Target, pyruvate carboxylase subunit B from Euryarchaeota: MNEFKIKVDGKEHQIKLKKVADGEYQVFYDEFIYEVSILKKVQKKKDDSQYRKENDIVYVDSLIGGIVLKLTKKSGERVVKGDPIMTLIAMKMETEIHAPEAGVLSRIPVYEGMIVEKGELLFVIDTK

Starting antibody Fv (each chain numbered sequentially, with H: for heavy, L: for light and target residues unprefixed): VH: EVQLVESGGGLVQPGRSLRLSCAASGFTFSDFHMNWVRQAPGKGLEWVSGISKDGRSTSYADSVQGRFTISRDNGKNSLYLQMNSLRAEDTALYFCAKEPAGKGEENDSIVWGQGTMVTVSS VL: QSELTQPRSVSGSPGQSVTISCTGSSSDVGDYMVVHWYQQHPGKAPKLLISGNDDRESGVPDRFSGSKSGNTASLTISGLQAEDEADYYCQSNDLSRKAWVFGTGTDVTVL

Folding the sequences together gives this model.
Amino acid sequence: MNEFKIKVDGKEHQIKLKKVADGEYQVFYDEFIYEVSILKKVQKKKDDSQYRKENDIVYVDSLIGGIVLKLTKKSGERVVKGDPIMTLIAMKMETEIHAPEAGVLSRIPVYEGMIVEKGELLFVIDTK
Amino acid sequence: EVQLVESGGGLVQPGRSLRLSCAASGFTFSDFHMNWVRQAPGKGLEWVSGISKDGRSTSYADSVQGRFTISRDNGKNSLYLQMNSLRAEDTALYFCAKEPAGKGEENDSIVWGQGTMVTVSS
Amino acid sequence: QSELTQPRSVSGSPGQSVTISCTGSSSDVGDYMVVHWYQQHPGKAPKLLISGNDDRESGVPDRFSGSKSGNTASLTISGLQAEDEADYYCQSNDLSRKAWVFGTGTDVTVL
């Protein structure tokens, strides 16, 4: 995380930047966090999720806050590793979330248009 | 059957407080994000506030920010709206609404209660 | 705040098609807006018709369809029937405010 000085209306301000994805940043200023995108175009990015596996069950959580733009699968479908499951959008940046393992999508507790938070459960795969 | 029953509305003077409740049944309340939406007589729908399923994230319309507080008690299957410093423009029918569960899941539609009327008049 | 503008009213005769527009006023919600549509009869709670721009809800007749192009979503009622006389609202979201945003509402009259 790098520190910067910026001028707004002629006044200097100290900020910190954290890159959260390609073209997406968090700006830390005076107890506030702002989410900022590089302007000009929507970029398709690498998967902004992480997963955990407990026994034969895979839980996939969002690494970012965003809106569910599109669901390409539904609960009950069988998937293979790498299958696109959904698209999230934050600050004009799309990210595809993919199946990390093969199995059955046992849950997709999100819907198109839903606002998701960082750490929100996106889907569950039963690998058996 | 999914049911949402609002209560706590009534006639109240400006500057006073009122607390609305929404009793949920027929679904696992703790699995769903919840919202309050209001409609002034003869007017359109206005979103008021939302709360995440675990109660950790809340949001408010600018018109109520700082005056209203949304909360939930997942043990009682209940959603609440504390309304302080009420104004005449808060007069409306107040609905609670359940967000969908998820595509292909049970209860994957938005369900509304029938509303409770709040009248703020001197 | 984001605003969603709808025509105040539309009308049509039975069997005709009517289209209700829903236009966002903010460039931040344009191409990535996800729009839901509700029907509200007098004295009743709103009923979800279309979710995710174009997904018809269970039990909703085929004559209701949704679409989106750029900053404008549309609800089309093909083959208008008397029971379609109601108020219609679009709804989208504003990520920065973590808020739902409703359209201004459209009164549909069947002549």

No binder here has been made or tested; structures and binding effects alike are predictions.

## Mutant 1: L:Tyr32

Judge L:Tyr32Arg: does binding to the target drop?

Result: No, predicted binding climbs. In CDR-L1, tyrosine rests against Ile89 and Glu94. Arginine still meets Ile89 and forms a salt bridge with Glu94. A positive charge suits this acidic neighbour, although that does not establish the bridge as the cause of the gain. This mutant becomes the incumbent, the design on which we build.

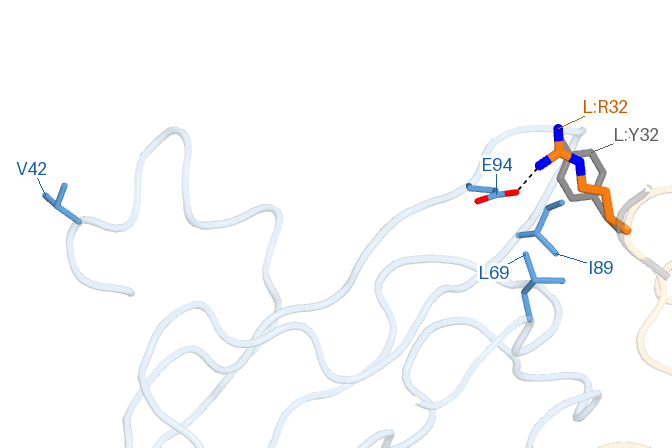
L:Tyr32Arg near Ile89 and Glu94, with the old side chain gray, the new one orange and target residues blue. The close-ups each come from a single predicted structure, whose polar contacts are dashed; only those that persist from model to model count as bonds in the text.

## Mutant 2: H:Glu99 and L:Asn93

Your verdict on H:Glu99Asp/L:Asn93Gln: a help, a hindrance, or neither?

Result: Neither, the prediction says. The shorter acid in CDR-H3 keeps its hydrogen bond to Tyr111. In CDR-L3, glutamine contacts Gly113 and Ile115 but lacks asparagine's bond to the Gly113 backbone. Among other shifts, H:His33 trades its Glu120 bond for bonds to Tyr111 and Ile115. Gains and losses may cancel, and the incumbent stays.

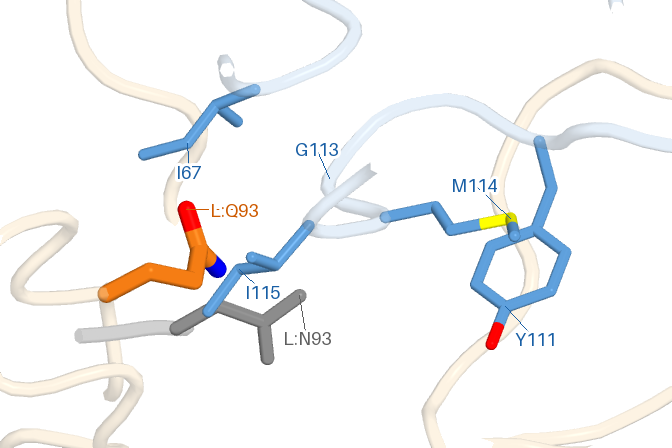
L:Asn93Gln beside Gly113, Met114 and Ile115.

## Mutant 3: H:Lys103 and L:Arg32

Relative to the incumbent, is H:Lys103Asp/L:Arg32Lys a tighter or a looser binder?

Result: Looser, as modelled. L:Lys32 preserves the Glu94 salt bridge. In CDR-H3, aspartate engages Arg107 and Ile108 in place of lysine's backbone bond with Ser75, while H:Ala101 leaves Pro109, H:Gly102 loses its Ile108 bond and H:Glu105 its Ser75 bond. The disturbed loop seems the likelier cause, though neither substitution is tested alone. Both are dropped.

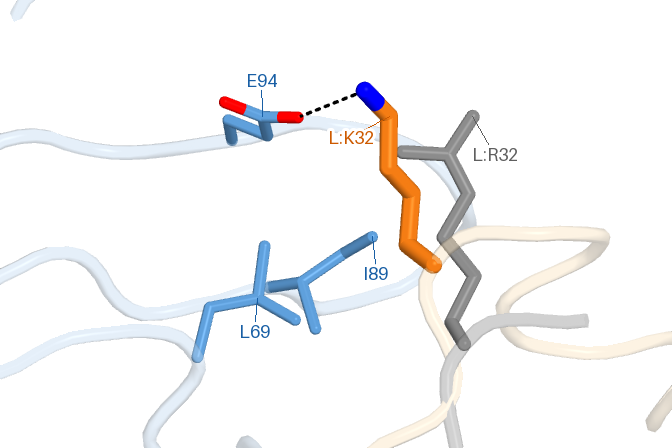
L:Arg32Lys with Leu69, Ile89 and Glu94.

## Mutant 4: H:Pro100

If H:Pro100Gly were adopted, would it be worth keeping?

Result: Yes, computed binding improves. Proline in CDR-H3 lies against Tyr111, whereas glycine only grazes that ring and Pro109. H:Ile110 and L:His36 now settle against Tyr111, so removing the rigid proline may let other side chains close around it. This is the new incumbent.

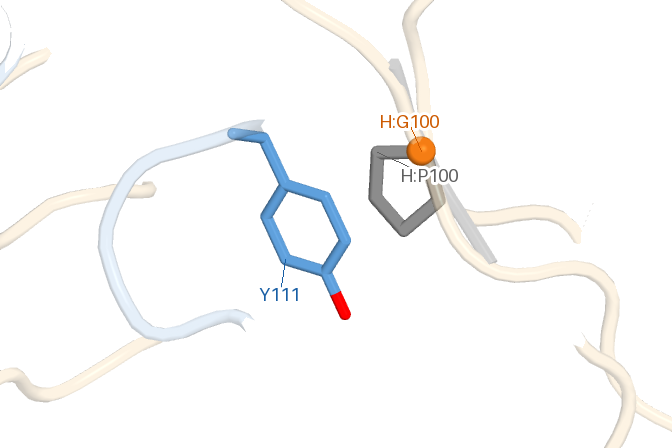
H:Pro100Gly beside Tyr111, with the old binder overlaid on the new pose.

## Mutant 5: L:Asp31

Consider L:Asp31Ser: does binding fall?

Result: No, it is predicted to hold steady. Neither side chain at this CDR-L1 position makes lasting contact with the target, which probably explains why removing the charge matters little. Aspartate stays.

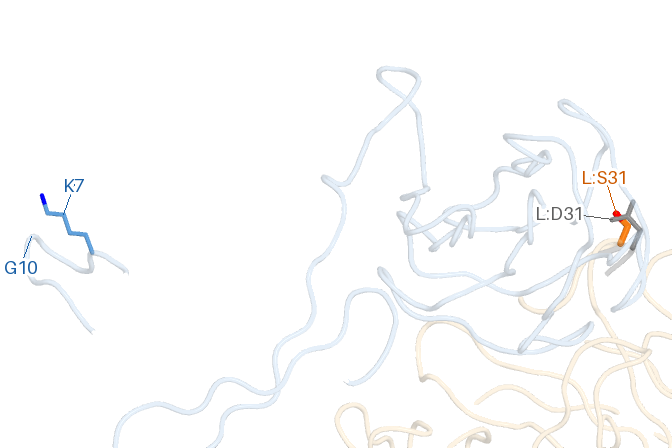
L:Asp31Ser with the target's Lys7 and Gly10.

## Mutant 6: L:Ser27

How would you call L:Ser27Tyr: help, hindrance, or neither?

Result: Neither, really, for modelled affinity. Serine in CDR-L1 has no stable partner, and tyrosine only brushes Lys92. Meanwhile L:Arg32 gains contact with Lys92 and loses its Glu94 salt bridge, suggesting that the bridge is dispensable. The incumbent stands.

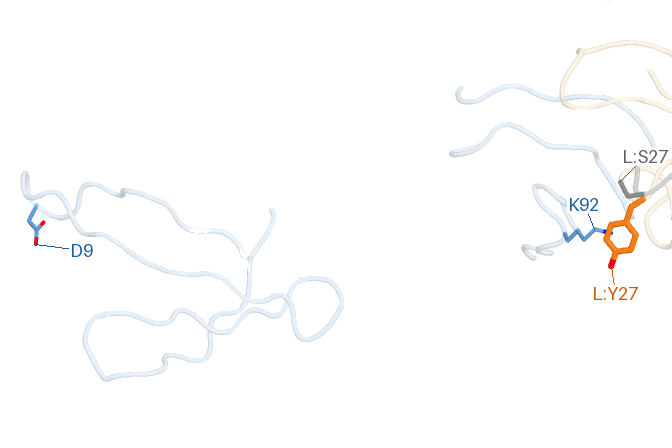
L:Ser27Tyr with Asp9 and Lys92.

## Mutant 7: H:Ser52 and H:Asp108

Does H:Ser52Lys/H:Asp108Ser bind more tightly or more loosely than the incumbent?

Result: More tightly, by prediction. In CDR-H2, serine makes no sustained contact, but the longer lysine hydrogen-bonds to the Ile115 backbone, lies along Glu117 and forms a salt bridge with Glu120. The CDR-H3 position H:108 stays off the target with either residue. Lysine's fit to this acidic patch is the visible explanation, but removing a negative charge could also contribute. Both substitutions enter the incumbent.

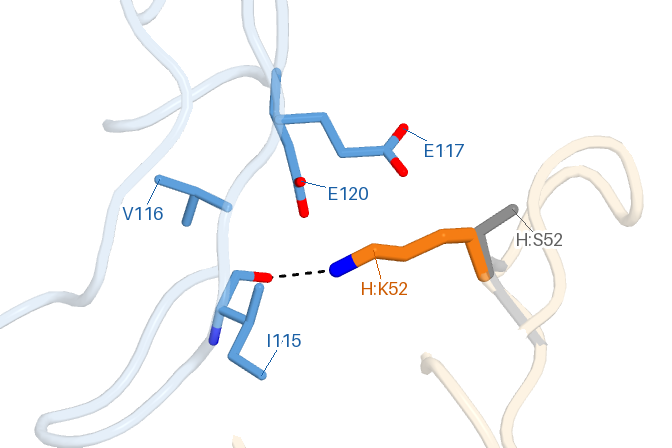
H:Ser52Lys near Ile115, Glu117 and Glu120, with the old binder overlaid on the new pose.

## Mutant 8: H:Glu99

Would H:Glu99Phe be worth keeping for binding purposes?

Result: No, predicted binding declines sharply. Glutamate both touches Tyr111 and hydrogen-bonds to it. Phenylalanine contacts Tyr111 and Met114, and L:Ser51 also reaches Tyr111, but the hydrogen bond is gone. Since aspartate keeps that bond and is tolerated in mutant 2, the site seems to need a polar partner, to have little room for a ring, or both. Glutamate stays.

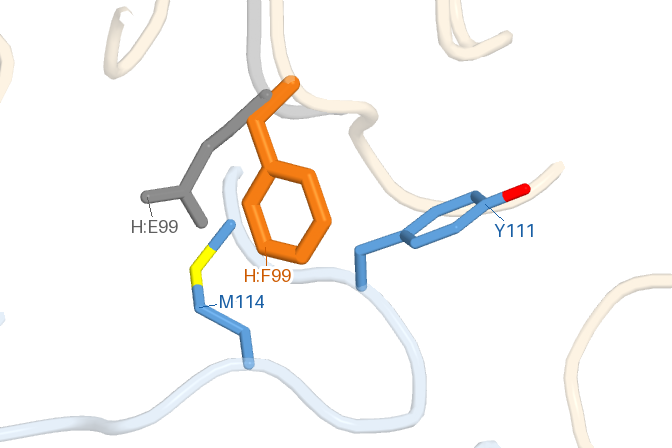
H:Glu99Phe with Tyr111 and Met114.

## Mutant 9: H:Ala101 and H:Glu105

Now judge H:Ala101Gly/H:Glu105Gly: does binding drop?

Result: Yes, computed binding drops steeply. H:Ala101 sits against Pro109, while H:Glu105 contacts Arg107 and hydrogen-bonds to Ser75 and the Ile108 backbone. The glycines merely skim the surface. H:Lys103 finds a salt bridge with Glu112 but also approaches the like-charged Lys70. Lost side-chain contacts and a floppier CDR-H3 are plausible causes, though we cannot divide the blame between the substitutions. Neither is kept.

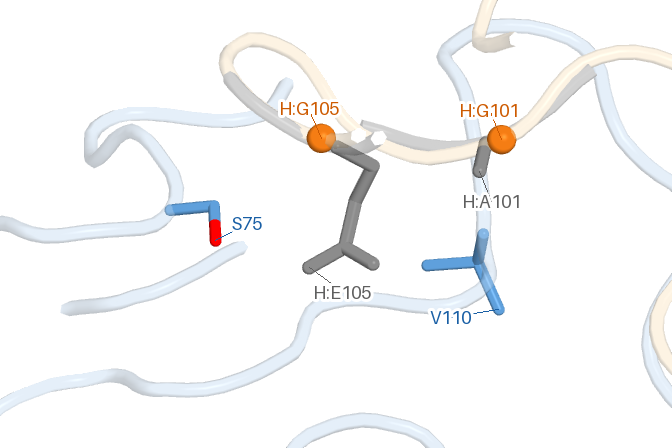
H:Ala101Gly/H:Glu105Gly near Ser75 and Val110, with the old binder overlaid on the new pose.

## Mutant 10: L:Gly30

What is your verdict on L:Gly30Glu: help, hindrance, or neither?

Result: Neither, as predicted here. Glycine in CDR-L1 has no persistent target contact, and glutamate finds none despite its added length and charge. The incumbent is unchanged.

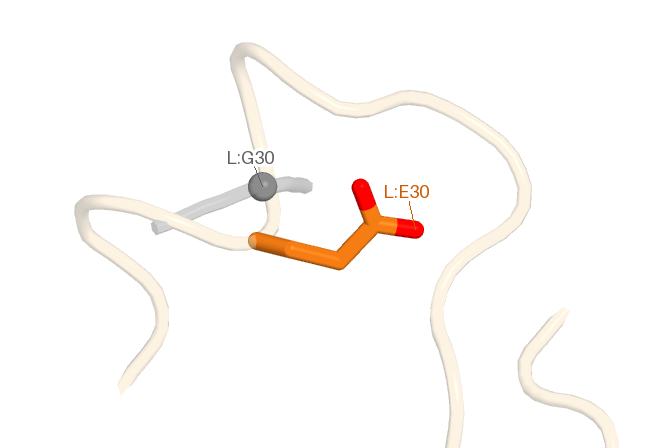
L:Gly30Glu, with no target residue close enough to draw.

## Mutant 11: L:Arg32

Against the incumbent, is L:Arg32Ile tighter or looser?

Result: Neither; modelled affinity is about the same. Isoleucine gives up arginine's contacts with Ile89 and Glu94, while neighbouring L:Met33 comes to rest on Ile89, perhaps compensating. Again the salt bridge looks optional, but arginine stays.

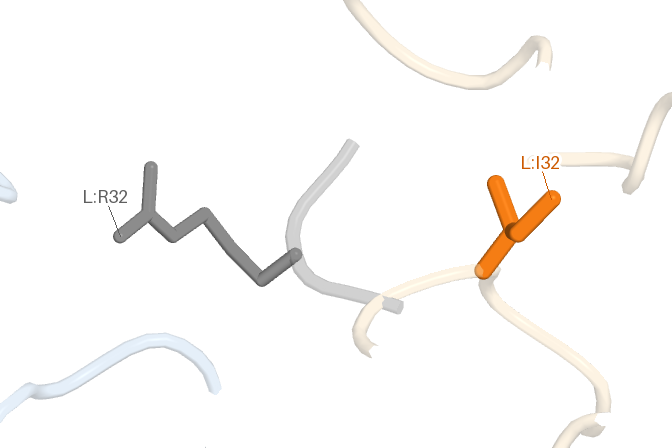
L:Arg32Ile, with the old binder overlaid on the new pose and no target residue in range.

## Mutant 12: L:Arg32 again

If we adopted L:Arg32Phe, would it earn its place?

Result: Not especially; expected binding barely changes. Phenylalanine leans on Ile89 and Lys92, without the Glu94 bridge. The contacts do not explain why arginine beats tyrosine yet only ties with this similar ring, although the comparisons involve different incumbents. We keep arginine.

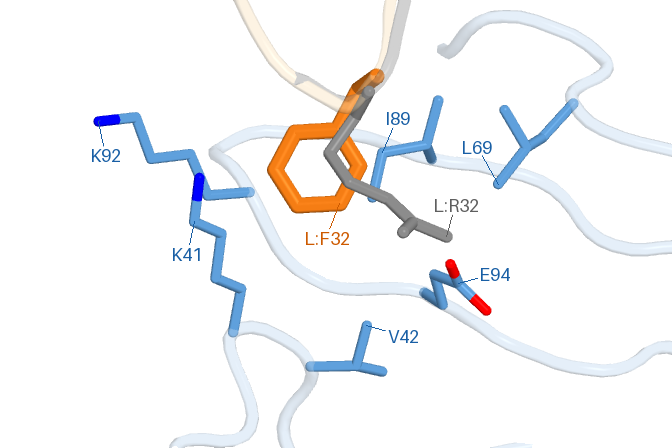
L:Arg32Phe among Ile89, Lys92 and Glu94.

## Mutant 13: H:Asp31 and L:Ser27

Weigh up H:Asp31Ser/L:Ser27Asn: does binding weaken?

Result: No, it holds steady in the prediction. H:Asp31 in CDR-H1 has only glancing contact with Arg107, as L:Ser27 now does with Lys92. Neither replacement holds on to the target, so these fringe contacts appear to count for little. The incumbent remains.

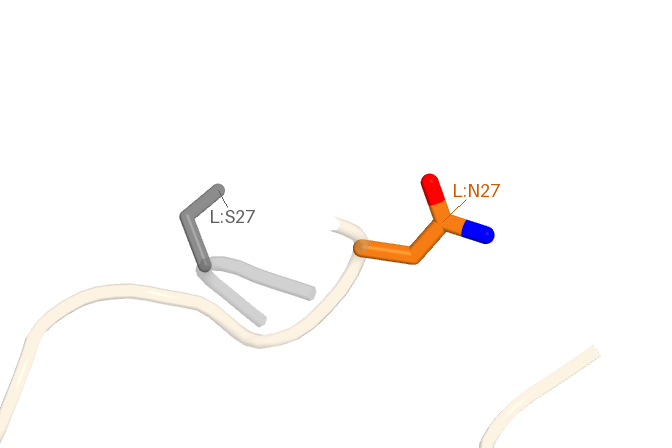
L:Ser27Asn, with the old binder overlaid on the new pose and no target residue near enough to show.

## Mutant 14: H:Gly100 and L:Arg32

Is H:Gly100His/L:Arg32Glu a help, a hindrance, or neither?

Result: A hindrance to predicted binding. Histidine presses on Tyr111 and H:Ile110 loses contact with it, recalling the arrangement with proline. L:Glu32 retains Ile89 but cannot form a salt bridge with the like-charged Glu94. Crowding at Tyr111, the charge reversal or both may be responsible, and neither substitution is kept.

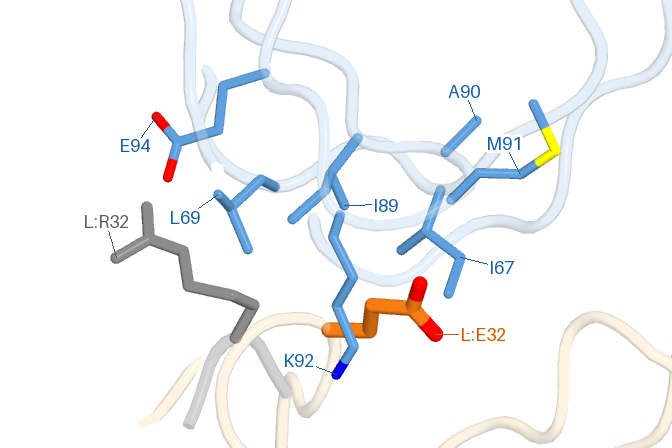
L:Arg32Glu with Ile89, Lys92 and Glu94.

## What does this target want?

The best design is mutant 7, carrying H:Ser52Lys/H:Pro100Gly/H:Asp108Ser/L:Tyr32Arg. It is predicted to bind far better than the start, with a confidently modelled interface.

Its sequence: VH: EVQLVESGGGLVQPGRSLRLSCAASGFTFSDFHMNWVRQAPGKGLEWVSGIKKDGRSTSYADSVQGRFTISRDNGKNSLYLQMNSLRAEDTALYFCAKEGAGKGEENSSIVWGQGTMVTVSS VL: QSELTQPRSVSGSPGQSVTISCTGSSSDVGDRMVVHWYQQHPGKAPKLLISGNDDRESGVPDRFSGSKSGNTASLTISGLQAEDEADYYCQSNDLSRKAWVFGTGTDVTVL

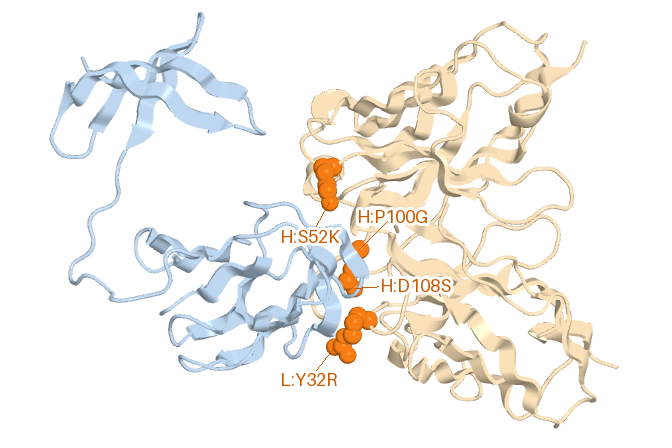
The final complex, with the target pale blue, the binder pale orange and side chains that differ from the start as orange spheres.

The predictions favor a CDR-H3 fitted closely to Ser75 and the stretch from Arg107 to Tyr111. That means an acid at H:99 to hydrogen-bond with Tyr111, glycine at H:100 to leave room around the ring, and retention of H:Ala101, H:Glu105 and the backbone bonds of H:Gly102 and H:Lys103.

At the acidic Glu117 and Glu120 patch they favor a long, positive side chain at H:52, tested only together with H:Ser108. H:His33, H:Ser57 and L:Lys98 engage the same patch, while L:Val34 and L:Leu95 provide nonpolar contact with Leu69 and Ile67; their individual importance is untested. L:32 is more permissive: arginine improves on tyrosine, but isoleucine and phenylalanine do about as well as arginine.

The predictions argue against phenylalanine at H:99 and against the pairs that strip CDR-H3 side chains, disturb its backbone bonds, or combine bulk at H:100 with an acid at L:32. The substitutions tried at the peripheral H:31, L:27, L:30 and L:31 offer no computed advantage.